A tryptophan followed by a glutamine and a cysteine marks a helical patch on the N-terminal MaoC-like dehydratase domain of a *Virgibacillus dokdonensis* protein. That patch was the target for a nanobody of 124 residues. All structures and effects on binding described here were computed, and none has been tested experimentally.

Target sequence: MRYRQQIKLTNAWIKRYAQSIGAPLQQKNNAFIAPSTMPTIFWQCFPNPPLHNCVVIHGSQQFIYSKPLVSGMVLDCELTLVKRKKLDTYTFFVFELTCKYNNCICVVSTITLKQVGVSTEVKSNK

Starting nanobody, numbered sequentially along the chain: QVQLQESGGGLVQAGGSLRLSCAASEHTSSIDKVGWFRQAPGKEREFVAAIIEFAELTYYADSVKGRFTISRDNAKRTQYLQMSSLKPEDTAVYYCAAWEFDYSSGIYRFPGYWGQGTQVTVSS

Structure prediction before any mutation:
């Protein structure tokens, strides 16, 4: 229940993300600073992310930063399931995404999800 | 709306190579991730490969690692799947797909756009 991916923060990707969410593009020493919510999209970078075949509702996300994310970093990211609770009508999940640079934690993201069904869209091609 | 069209499918001998192409009808700034899926008769559609150009990240299903290569030419709005060392188990309809950038969830998205599919048949 542990997924690992190395994620490169490029100038182009930070710029695109900032523009897409309407955030100002911040710089320091010729490097772009990733908006604080950017770890939200790192889930897409895992080949077989958990619940990829399920209908899910995003509950919440929390970000705890020790070091800002900047362009040029190659992050060692680990996604782990830390809680699973089955309820009457859905299953509740908590995942933790830890992103490290040079073996030091930069950000820990806590992600809550509700699984309400199994997706048929992966099976369908219209 | 973006329309995706695959080409390059066909019949090929085991051990052979084939290059699939997927062209988009128009450029849209909201598409960040493109990729390929496949579906064999009687099986569920499965992930094959994806590329996130801005992150310089490519990744593959374990079953195709080392044999398939995904690439993209943004100027032509075209993505490619180079398939090598083909096996009969690679026989399937191959679909190109594109994901829109989702600001609100970002965690778990199905592709928003699909091609119509192209048949790849690998004979022994």
């Amino acid at each position: 229940m542990r997924y690992r991916q190395q994620i490169k923060l490029t100038n182009a990707w930070i710029k695109r993300y900032a523009q897409s969410i309407g955030a100002p593009l911040q710089q320091k020493n010729n490097a772009f600073i990733a908006p604080s919510t950017m770890p939200t999209i790192f889930w897409q970078c895992f080949p077989n992310p958990p619940l990829h075949n399920c209908v899910v509702i995003h509950g919440s996300q929390q970000f705890i930063y020790s070091k800002p994310l900047v362009s040029g970093m190659v992050l060692d990211c680990e996604l782990t399931l830390v809680k699973r609770k089955k309820l009457d009508t859905y299953t509740f999940f908590v995942f933790e995404l830890t992103c490290k640079y040079n073996n030091c934690i930069c950000v820990v993201s806590t992600i809550t999800l509700k699984q309400v069904g199994v997706s048929t869209e992966v099976k369908s091609n219209k | 709306q973006v329309q995706l069209q695959e080409s390059g499918g066909g019949l090929v001998q085991a051990g052979g190579s084939l290059r699939l192409s997927c062209a988009a009808s128009e450029h849209t700034s909201s598409i960040d991730k493109v990729g390929w899926f496949r579906q064999a008769p009687g099986k569920e559609r499965e992930f094959v490969a994806a590329i996130i150009e801005f992150a310089e990240l490519t990744y593959y299903a374990d079953s195709v690692k080392g044999r398939f290569t995904i690439s993209r030419d943004n100027a032509k709005r075209t993505q490619y799947l180079q398939m090598s060392s083909l096996k009969p188990e690679d026989t399937a309809v191959y679909y190109c797909a594109a994901w829109e950038f989702d600001y609100s969830s970002g965690i778990y998205r199905f592709p928003g756009y699909w091609g119509q599919g192209t048949q790849v048949t690998v004979s022994s």

The tryptophan, the target's Trp43, lay against the nanobody's CDR3 loop, while CDR2 met the target's Trp13 and Cys45. Each round made two replacements in the parent sequence, meaning the best design up to that point.

## Round 1: Positions 101 and 103

F101L and Y103F, both in CDR3, were computed to be unfavorable. Leucine kept the old phenylalanine's contact with the target's Ile41. Position 103 exchanged the target's Ile21 for Tyr17 and lost its hydrogen bond to Ser20. The missing hydroxyl may have mattered, though the replacements were not tested separately.

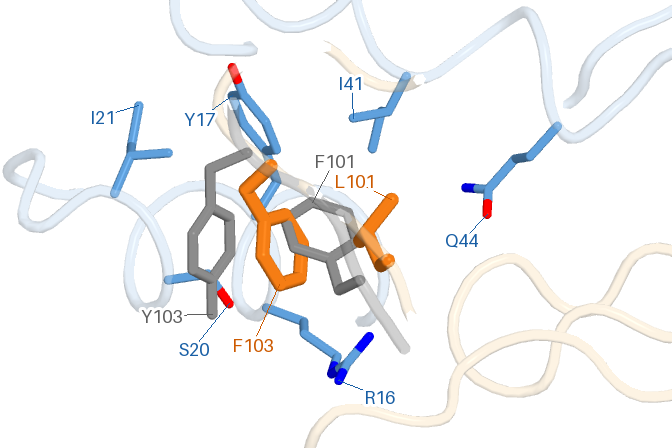
Y103F and F101L near the target's Ser20 and Ile41, with old side chains in gray, new ones in orange and target residues in blue. Here and below, any dashes link polar atoms that lie close in one sampled model; the discussion ignores those that don't recur across predictions.

## Round 2: Positions 30 and 106

S30G in CDR1 and G106F in CDR3 made no appreciable computed difference. Position 30 only grazed the target's Arg16 in either form, and the new phenyl ring merely brushed the target's Gln44 and His58. Although the binder's Asp102 gained a backbone hydrogen bond to Gln44, the parent sequence stayed.

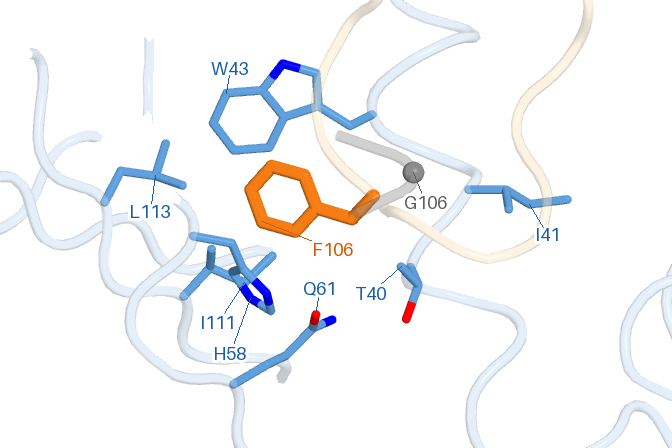
G106F beside the target's Trp43, His58 and Gln61.

## Round 3: Positions 54 and 101

The pairing of F54L and F101Y was computed to be favorable and became the parent sequence. In CDR2, leucine kept the backbone hydrogen bond to the target's Thr10 and the packing on Trp13 and Arg16, giving up Ala12. The new tyrosine lay against the target's Arg16 instead of Ile41, while the binder's Ile107 lost contact with Trp43. A flexible leucine may fit this helix better than a flat ring, but either replacement could have supplied the gain.

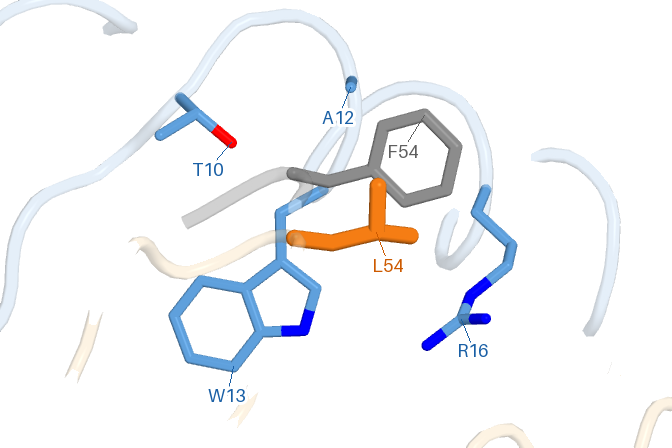
F54L with the target's Thr10, Ala12, Trp13 and Arg16.

## Round 4: Positions 107 and 110

I107V with F110S was also computed to be favorable, and both were carried forward. The binder's Ile107 had been left without a stable contact, whereas valine nestled among the target's Thr40, Trp43, His58 and Ile111. Being one carbon shorter may have helped it settle there. Ser110 gave up the phenylalanine's contact with the target's Ser119 and found no lasting substitute.

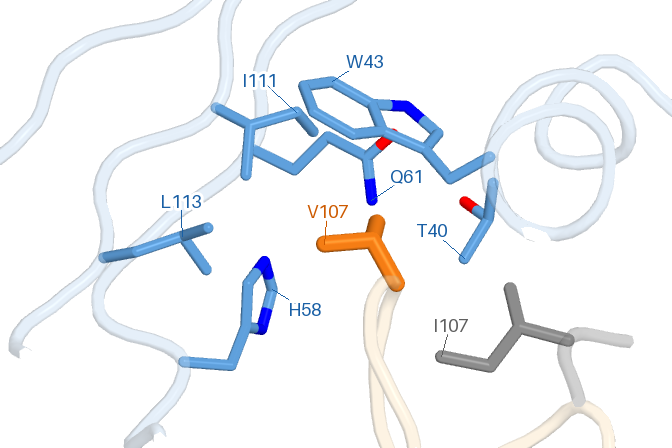
I107V among the target's Thr40, Trp43, His58 and Ile111, with the old binder superimposed on the new pose.

## Round 5: Positions 52 and 111

For I52L and P111D, the computed effect was about neutral, so neither was kept. Leucine covered the target's Gln44 and Cys45 just as its isomer had. Aspartate reached the target's Asn53 and Cys54, where proline had made no consistent contact. The binder shifted, moving its Tyr101 from the target's Arg16 to Ile41 and Trp43, with no net benefit.

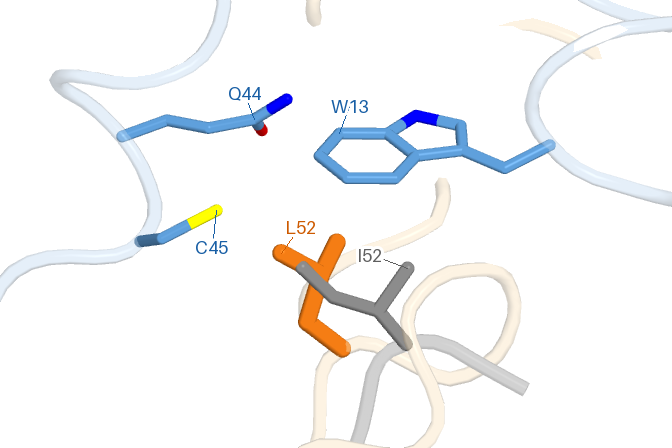
I52L next to the target's Trp13, Gln44 and Cys45.

## Round 6: Positions 54 and 55

Together, L54H and A55I were computed to be strongly unfavorable. Histidine formed hydrogen bonds to the target's Trp13 and Arg16, but lost leucine's backbone bond to Thr10 and its packing on Ala12 and Arg16. Isoleucine touched Trp13 as alanine had, and the binder's Glu56 came away from Thr10. The bulkier pair may have displaced this turn of CDR2.

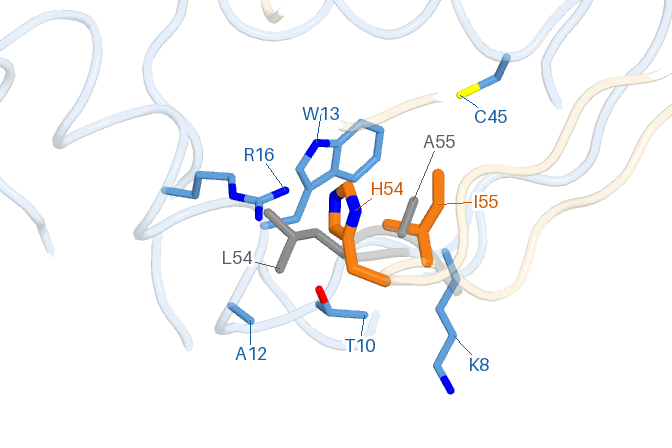
L54H and A55I near the target's Thr10, Trp13 and Arg16.

## Round 7: Positions 57 and 108

L57Q and Y108I produced a strongly unfavorable computed result. Leucine had rested on the target's Gln5 and Cys45, while glutamine instead touched Ile7 and hydrogen-bonded to the backbone of Gln6. At 108, isoleucine kept the target's Leu51 and gained Trp43, but lost tyrosine's packing and hydrogen bond with His52. Uncovering the nonpolar cysteine and losing the ring were both plausible costs.

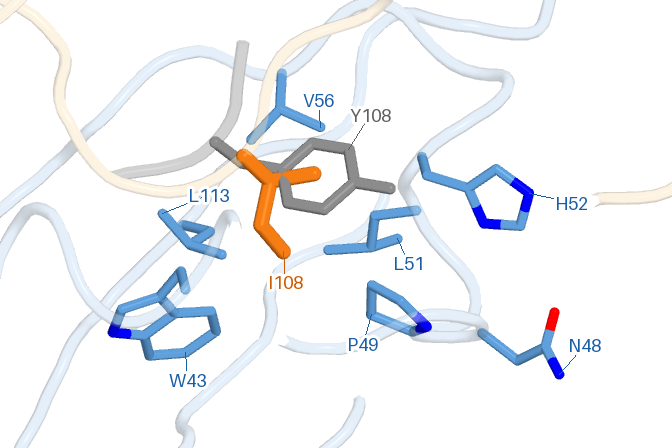
Y108I near the target's Trp43, Leu51 and His52.

## Round 8: Positions 55 and 108

Combining A55W with Y108I was computed to be highly unfavorable. The variant could not be placed reliably on the target, so its contacts were unknown. In the parent sequence, Ala55 touched the target's Trp13, where a large indole might not fit, and Tyr108 made a hydrogen bond that isoleucine's side chain could not.

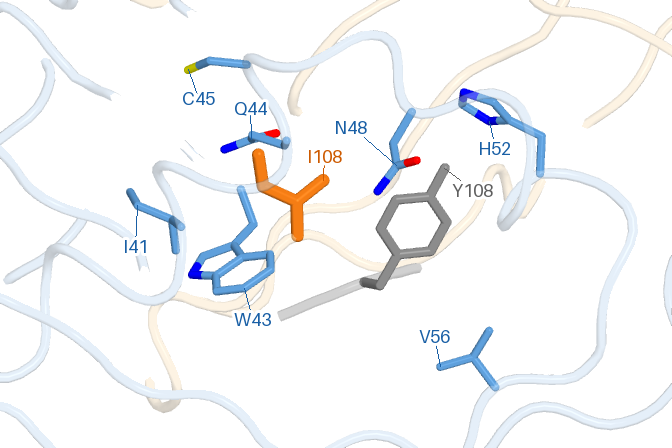
Y108I near the target's Trp43 and His52, with the variant overlaid on the earlier design's pose.

## Round 9: Positions 32 and 59

An unfavorable computed effect followed D32N and Y59R. Position 32 was marginal before and after. The binder's Tyr59 had covered the target's Cys45, Phe46 and Pro47 and hydrogen-bonded to the backbone of Gln44. Arginine bonded to Gln5 and the Cys45 backbone instead, packing only on Pro47 as the binder shifted. Those polar contacts may have been a poor exchange for a ring on a nonpolar surface.

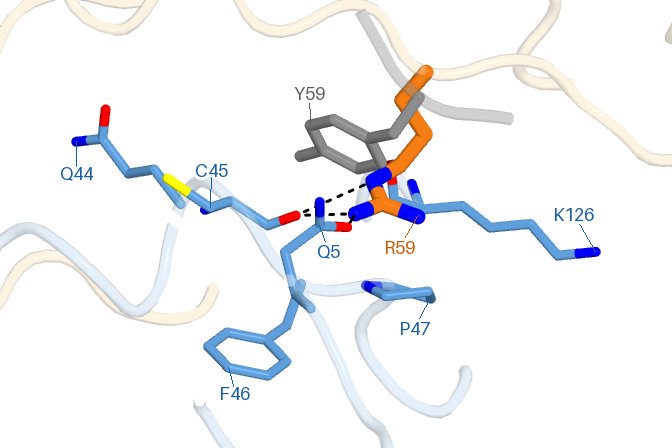
Y59R with the target's Gln5, Gln44, Cys45, Phe46 and Pro47.

## Round 10: Positions 52 and 57

I52D plus L57R was computed to be very unfavorable, leaving no trustworthy model of the complex. Both original side chains had packed on the target's Cys45. Charged groups are costly to remove from water, which probably made them poor partners for that residue.

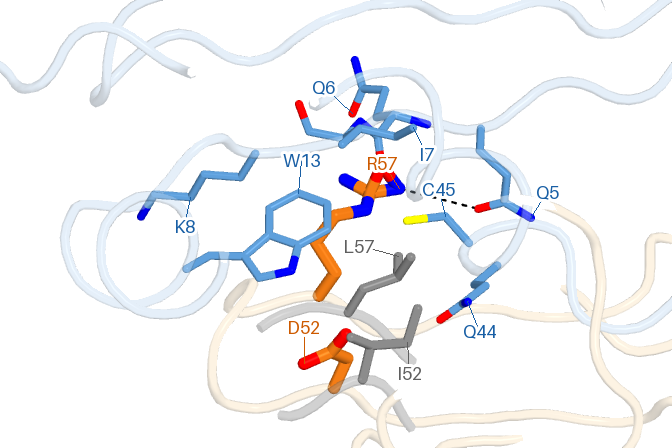
L57R and I52D around the target's Gln5, Gln44 and Cys45.

## Round 11: Positions 54 and 107

The reversions L54F and V107I were computed to be strongly unfavorable. Phenylalanine touched the same target residues as leucine, though the binder's Leu57 lost the target's Gln5. Isoleucine kept the target's Trp43 and Ile111 but lost Thr40 and His58, consistent with a recess better suited to valine.

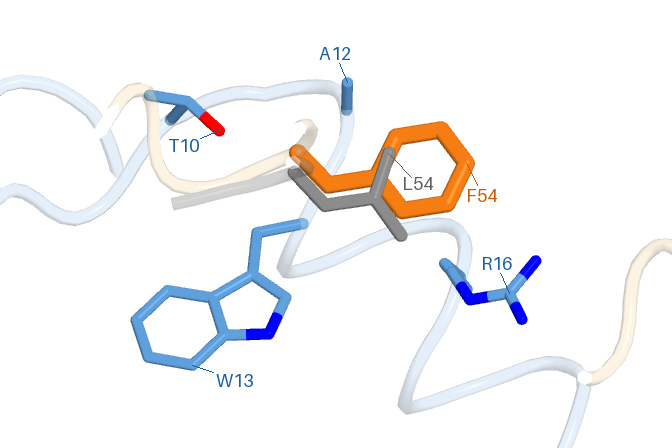
L54F against the target's Thr10, Ala12, Trp13 and Arg16.

## Round 12: Positions 54 and 109

L54F, this time with R109T, was again computed to be highly unfavorable. Position 54 kept its contacts. Unlike the loosely placed arginine, threonine packed on the target's Leu51 and His52 and hydrogen-bonded to the backbone of Cys54. The binder shifted, and its Asp32 formed a salt bridge with the target's Arg16. These contacts did not explain the setback, although a repeated loss with Phe54 hinted at a preference for leucine.

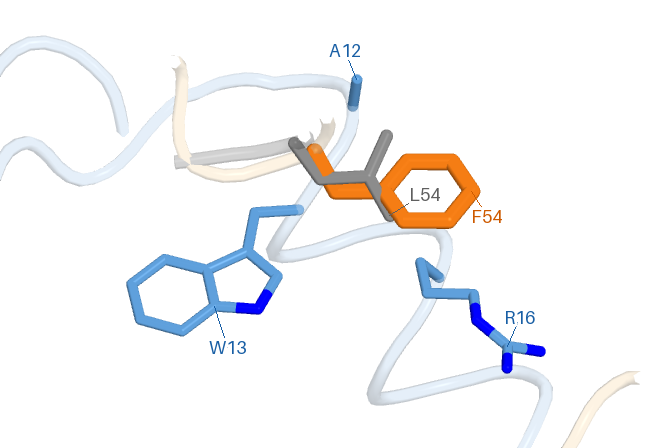
L54F beside the target's Ala12, Trp13 and Arg16.

## Round 13: Positions 32 and 57

The computed effect of D32S and L57D was severely unfavorable, and no dependable binding orientation emerged. The binder's Asp32 had only skimmed the target's Gln44. That made the other replacement the likelier cause, since it put a carboxylate where leucine had covered the target's Gln5 and Cys45.

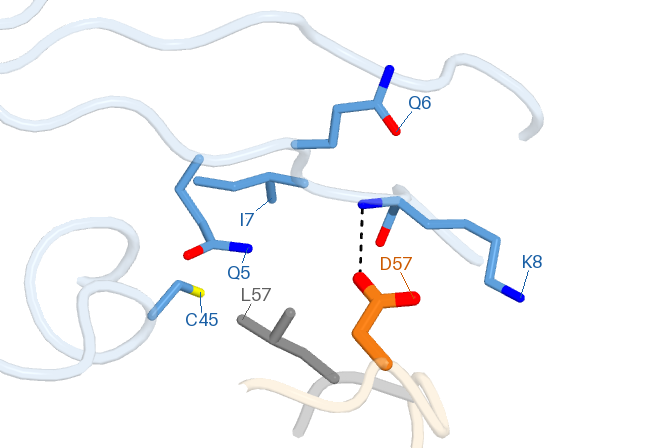
L57D near the target's Gln5, Lys8 and Cys45.

## Round 14: Positions 57 and 103

L57T and Y103Q were computed to be unfavorable by a wide margin. In a shifted complex, threonine left the target's Cys45 and only brushed Gln5, Gln6 and Lys8. Glutamine hardly reached the target's Ser20, whereas tyrosine had packed on Tyr17, Ser20 and Ile41. New polar contacts elsewhere apparently could not offset the lost packing.

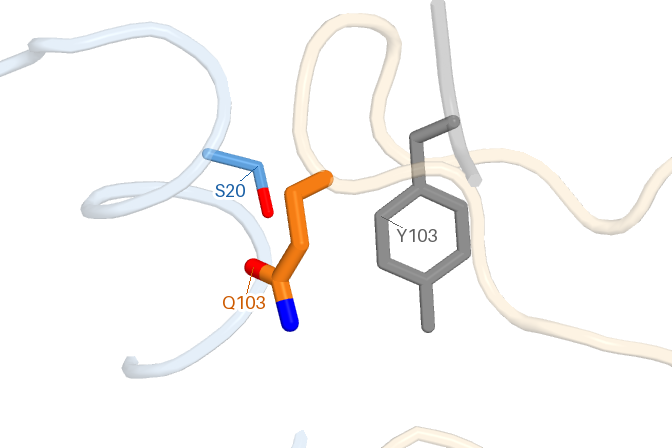
Y103Q by the target's Ser20, with the old binder superimposed on the new pose.

## Round 15: Positions 33 and 103

With K33P and Y103F, the computed outcome was strongly unfavorable. Proline could not replace the hydrogen bond from the binder's Lys33 to the backbone of the target's Gln44, and its rigid ring may have strained CDR1. The binder shifted, and Phe103 kept the target's Ser20 but lost Tyr17 and Ile41. Either loss could have been responsible.

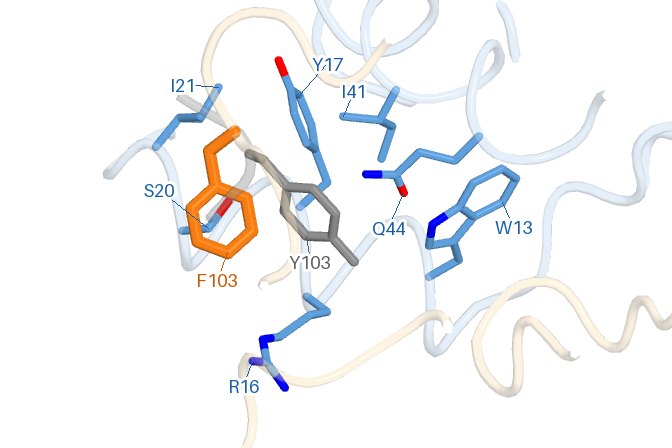
Y103F near the target's Tyr17, Ser20 and Ile41.

## Round 16: Positions 55 and 107

A55W alongside V107T was computed to be very unfavorable, and the variant's position on the target was uncertain. Tryptophan may again have crowded the target's Trp13. Threonine resembles valine in shape, but it swapped a methyl for a hydroxyl at a position that had packed on the target's Trp43 and Ile111.

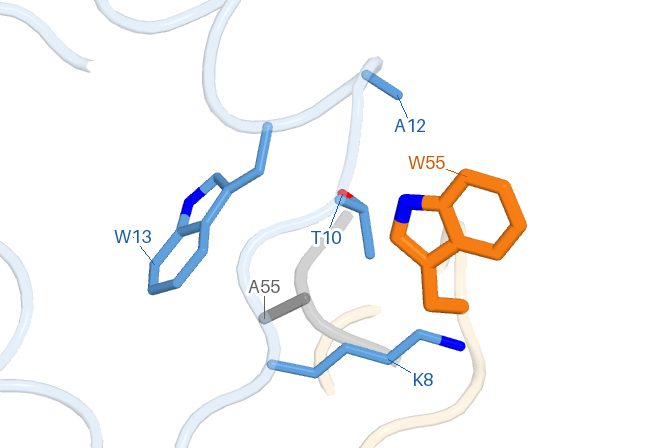
A55W by the target's Thr10 and Trp13, with the variant overlaid on the earlier design's pose.

## Round 17: Positions 101 and 109

Y101R and R109H were computed to be favorable and entered the parent sequence. Histidine packed on and hydrogen-bonded to the target's Gln44, where Arg109 had lacked a stable partner. The binder's Asp102 and Val107 gained backbone hydrogen bonds to the target's Gln44 and His58, respectively, and its Tyr108 reached Trp43, though its Ile52 lost Gln44.

Like the tyrosine before it, Arg101 lay against the target's Arg16, now bringing positive charges close together. Arginines can stack despite their repulsion, but the added hydrogen bonds offered a simpler possible explanation.

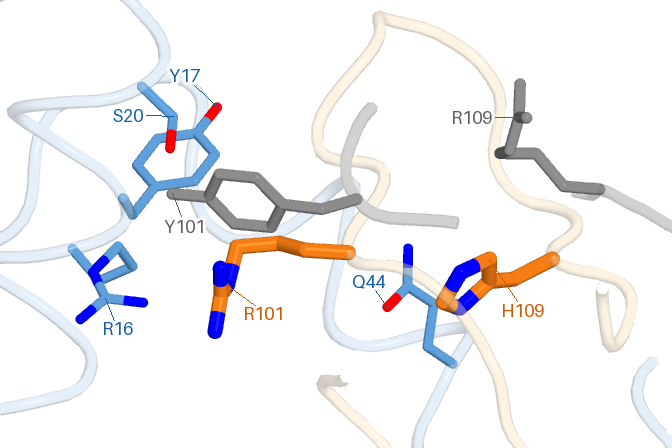
Y101R and R109H with the target's Arg16 and Gln44.

## Round 18: Positions 101 and 111

R101Y with P111D was computed to be strongly unfavorable. Tyrosine removed the like-charge pairing, kept the target's Arg16 and hydrogen-bonded to Ser20, while aspartate only grazed the target. However, the binder shifted, and its Tyr59 and Asp102 lost their hydrogen bonds to the target's Gln44. Since P111D had been part of a neutral pair earlier, Arg101 may have helped hold the pose, though this was not isolated.

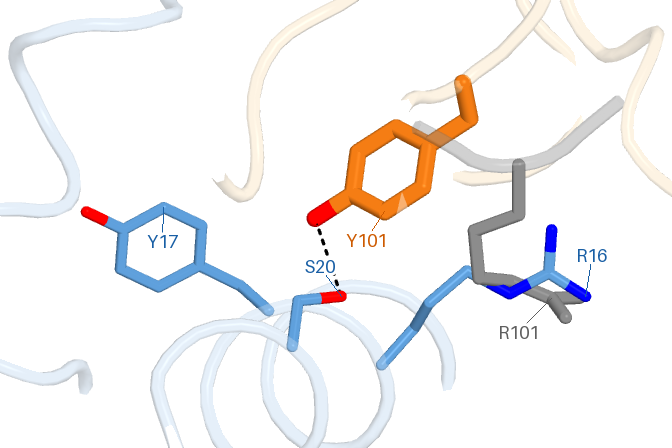
R101Y near the target's Arg16, Tyr17 and Ser20.

## The resulting nanobody

The best design came from round 17 and carried F54L, F101R, I107V, R109H and F110S relative to the start. Its predicted binding was far better than the starting nanobody's, and its interface was modeled with confidence.

Final sequence: QVQLQESGGGLVQAGGSLRLSCAASEHTSSIDKVGWFRQAPGKEREFVAAIIELAELTYYADSVKGRFTISRDNAKRTQYLQMSSLKPEDTAVYYCAAWERDYSSGVYHSPGYWGQGTQVTVSS

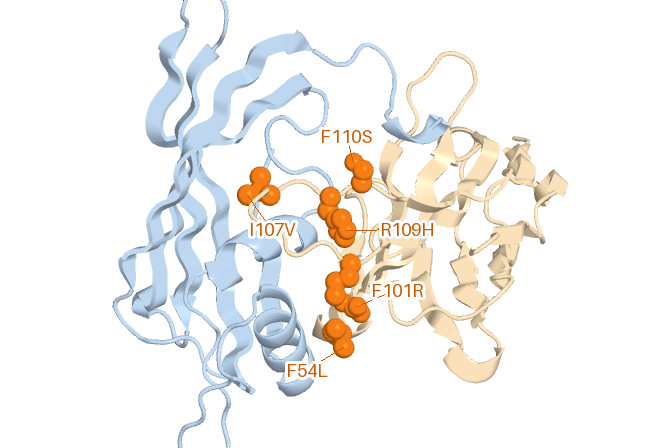
The final complex, with the target in pale blue, the binder in pale orange and side chains that differ from the start as orange spheres.

Because replacements came in pairs, preferences at single positions remained inferences. In CDR2, the predictions favored leucine at 54 and a small alanine at 55 against the target's Trp13, with the binder's Glu56 keeping its salt bridge to the target's Lys8. Around the target's Cys45, they favored aliphatic side chains at 52 and 57 and tyrosine at 59.

In CDR3, they favored a compact valine at 107 and tyrosine at 108 by the target's Trp43 and His58, tyrosine at 103 over Tyr17, Ser20 and Ile41, and, more tentatively, arginine at 101 against Arg16. The target's Gln44 was the polar hub, taking hydrogen bonds from the binder's Lys33, Tyr59, Asp102 and His109.

The predictions argued against polar or charged residues at 57, added bulk at 55, phenylalanine at 54 and losing the tyrosines at 59, 103 or 108. Above all, they favored keeping close nonpolar packing and the hydrogen bonds to Gln44, even over new polar contacts elsewhere.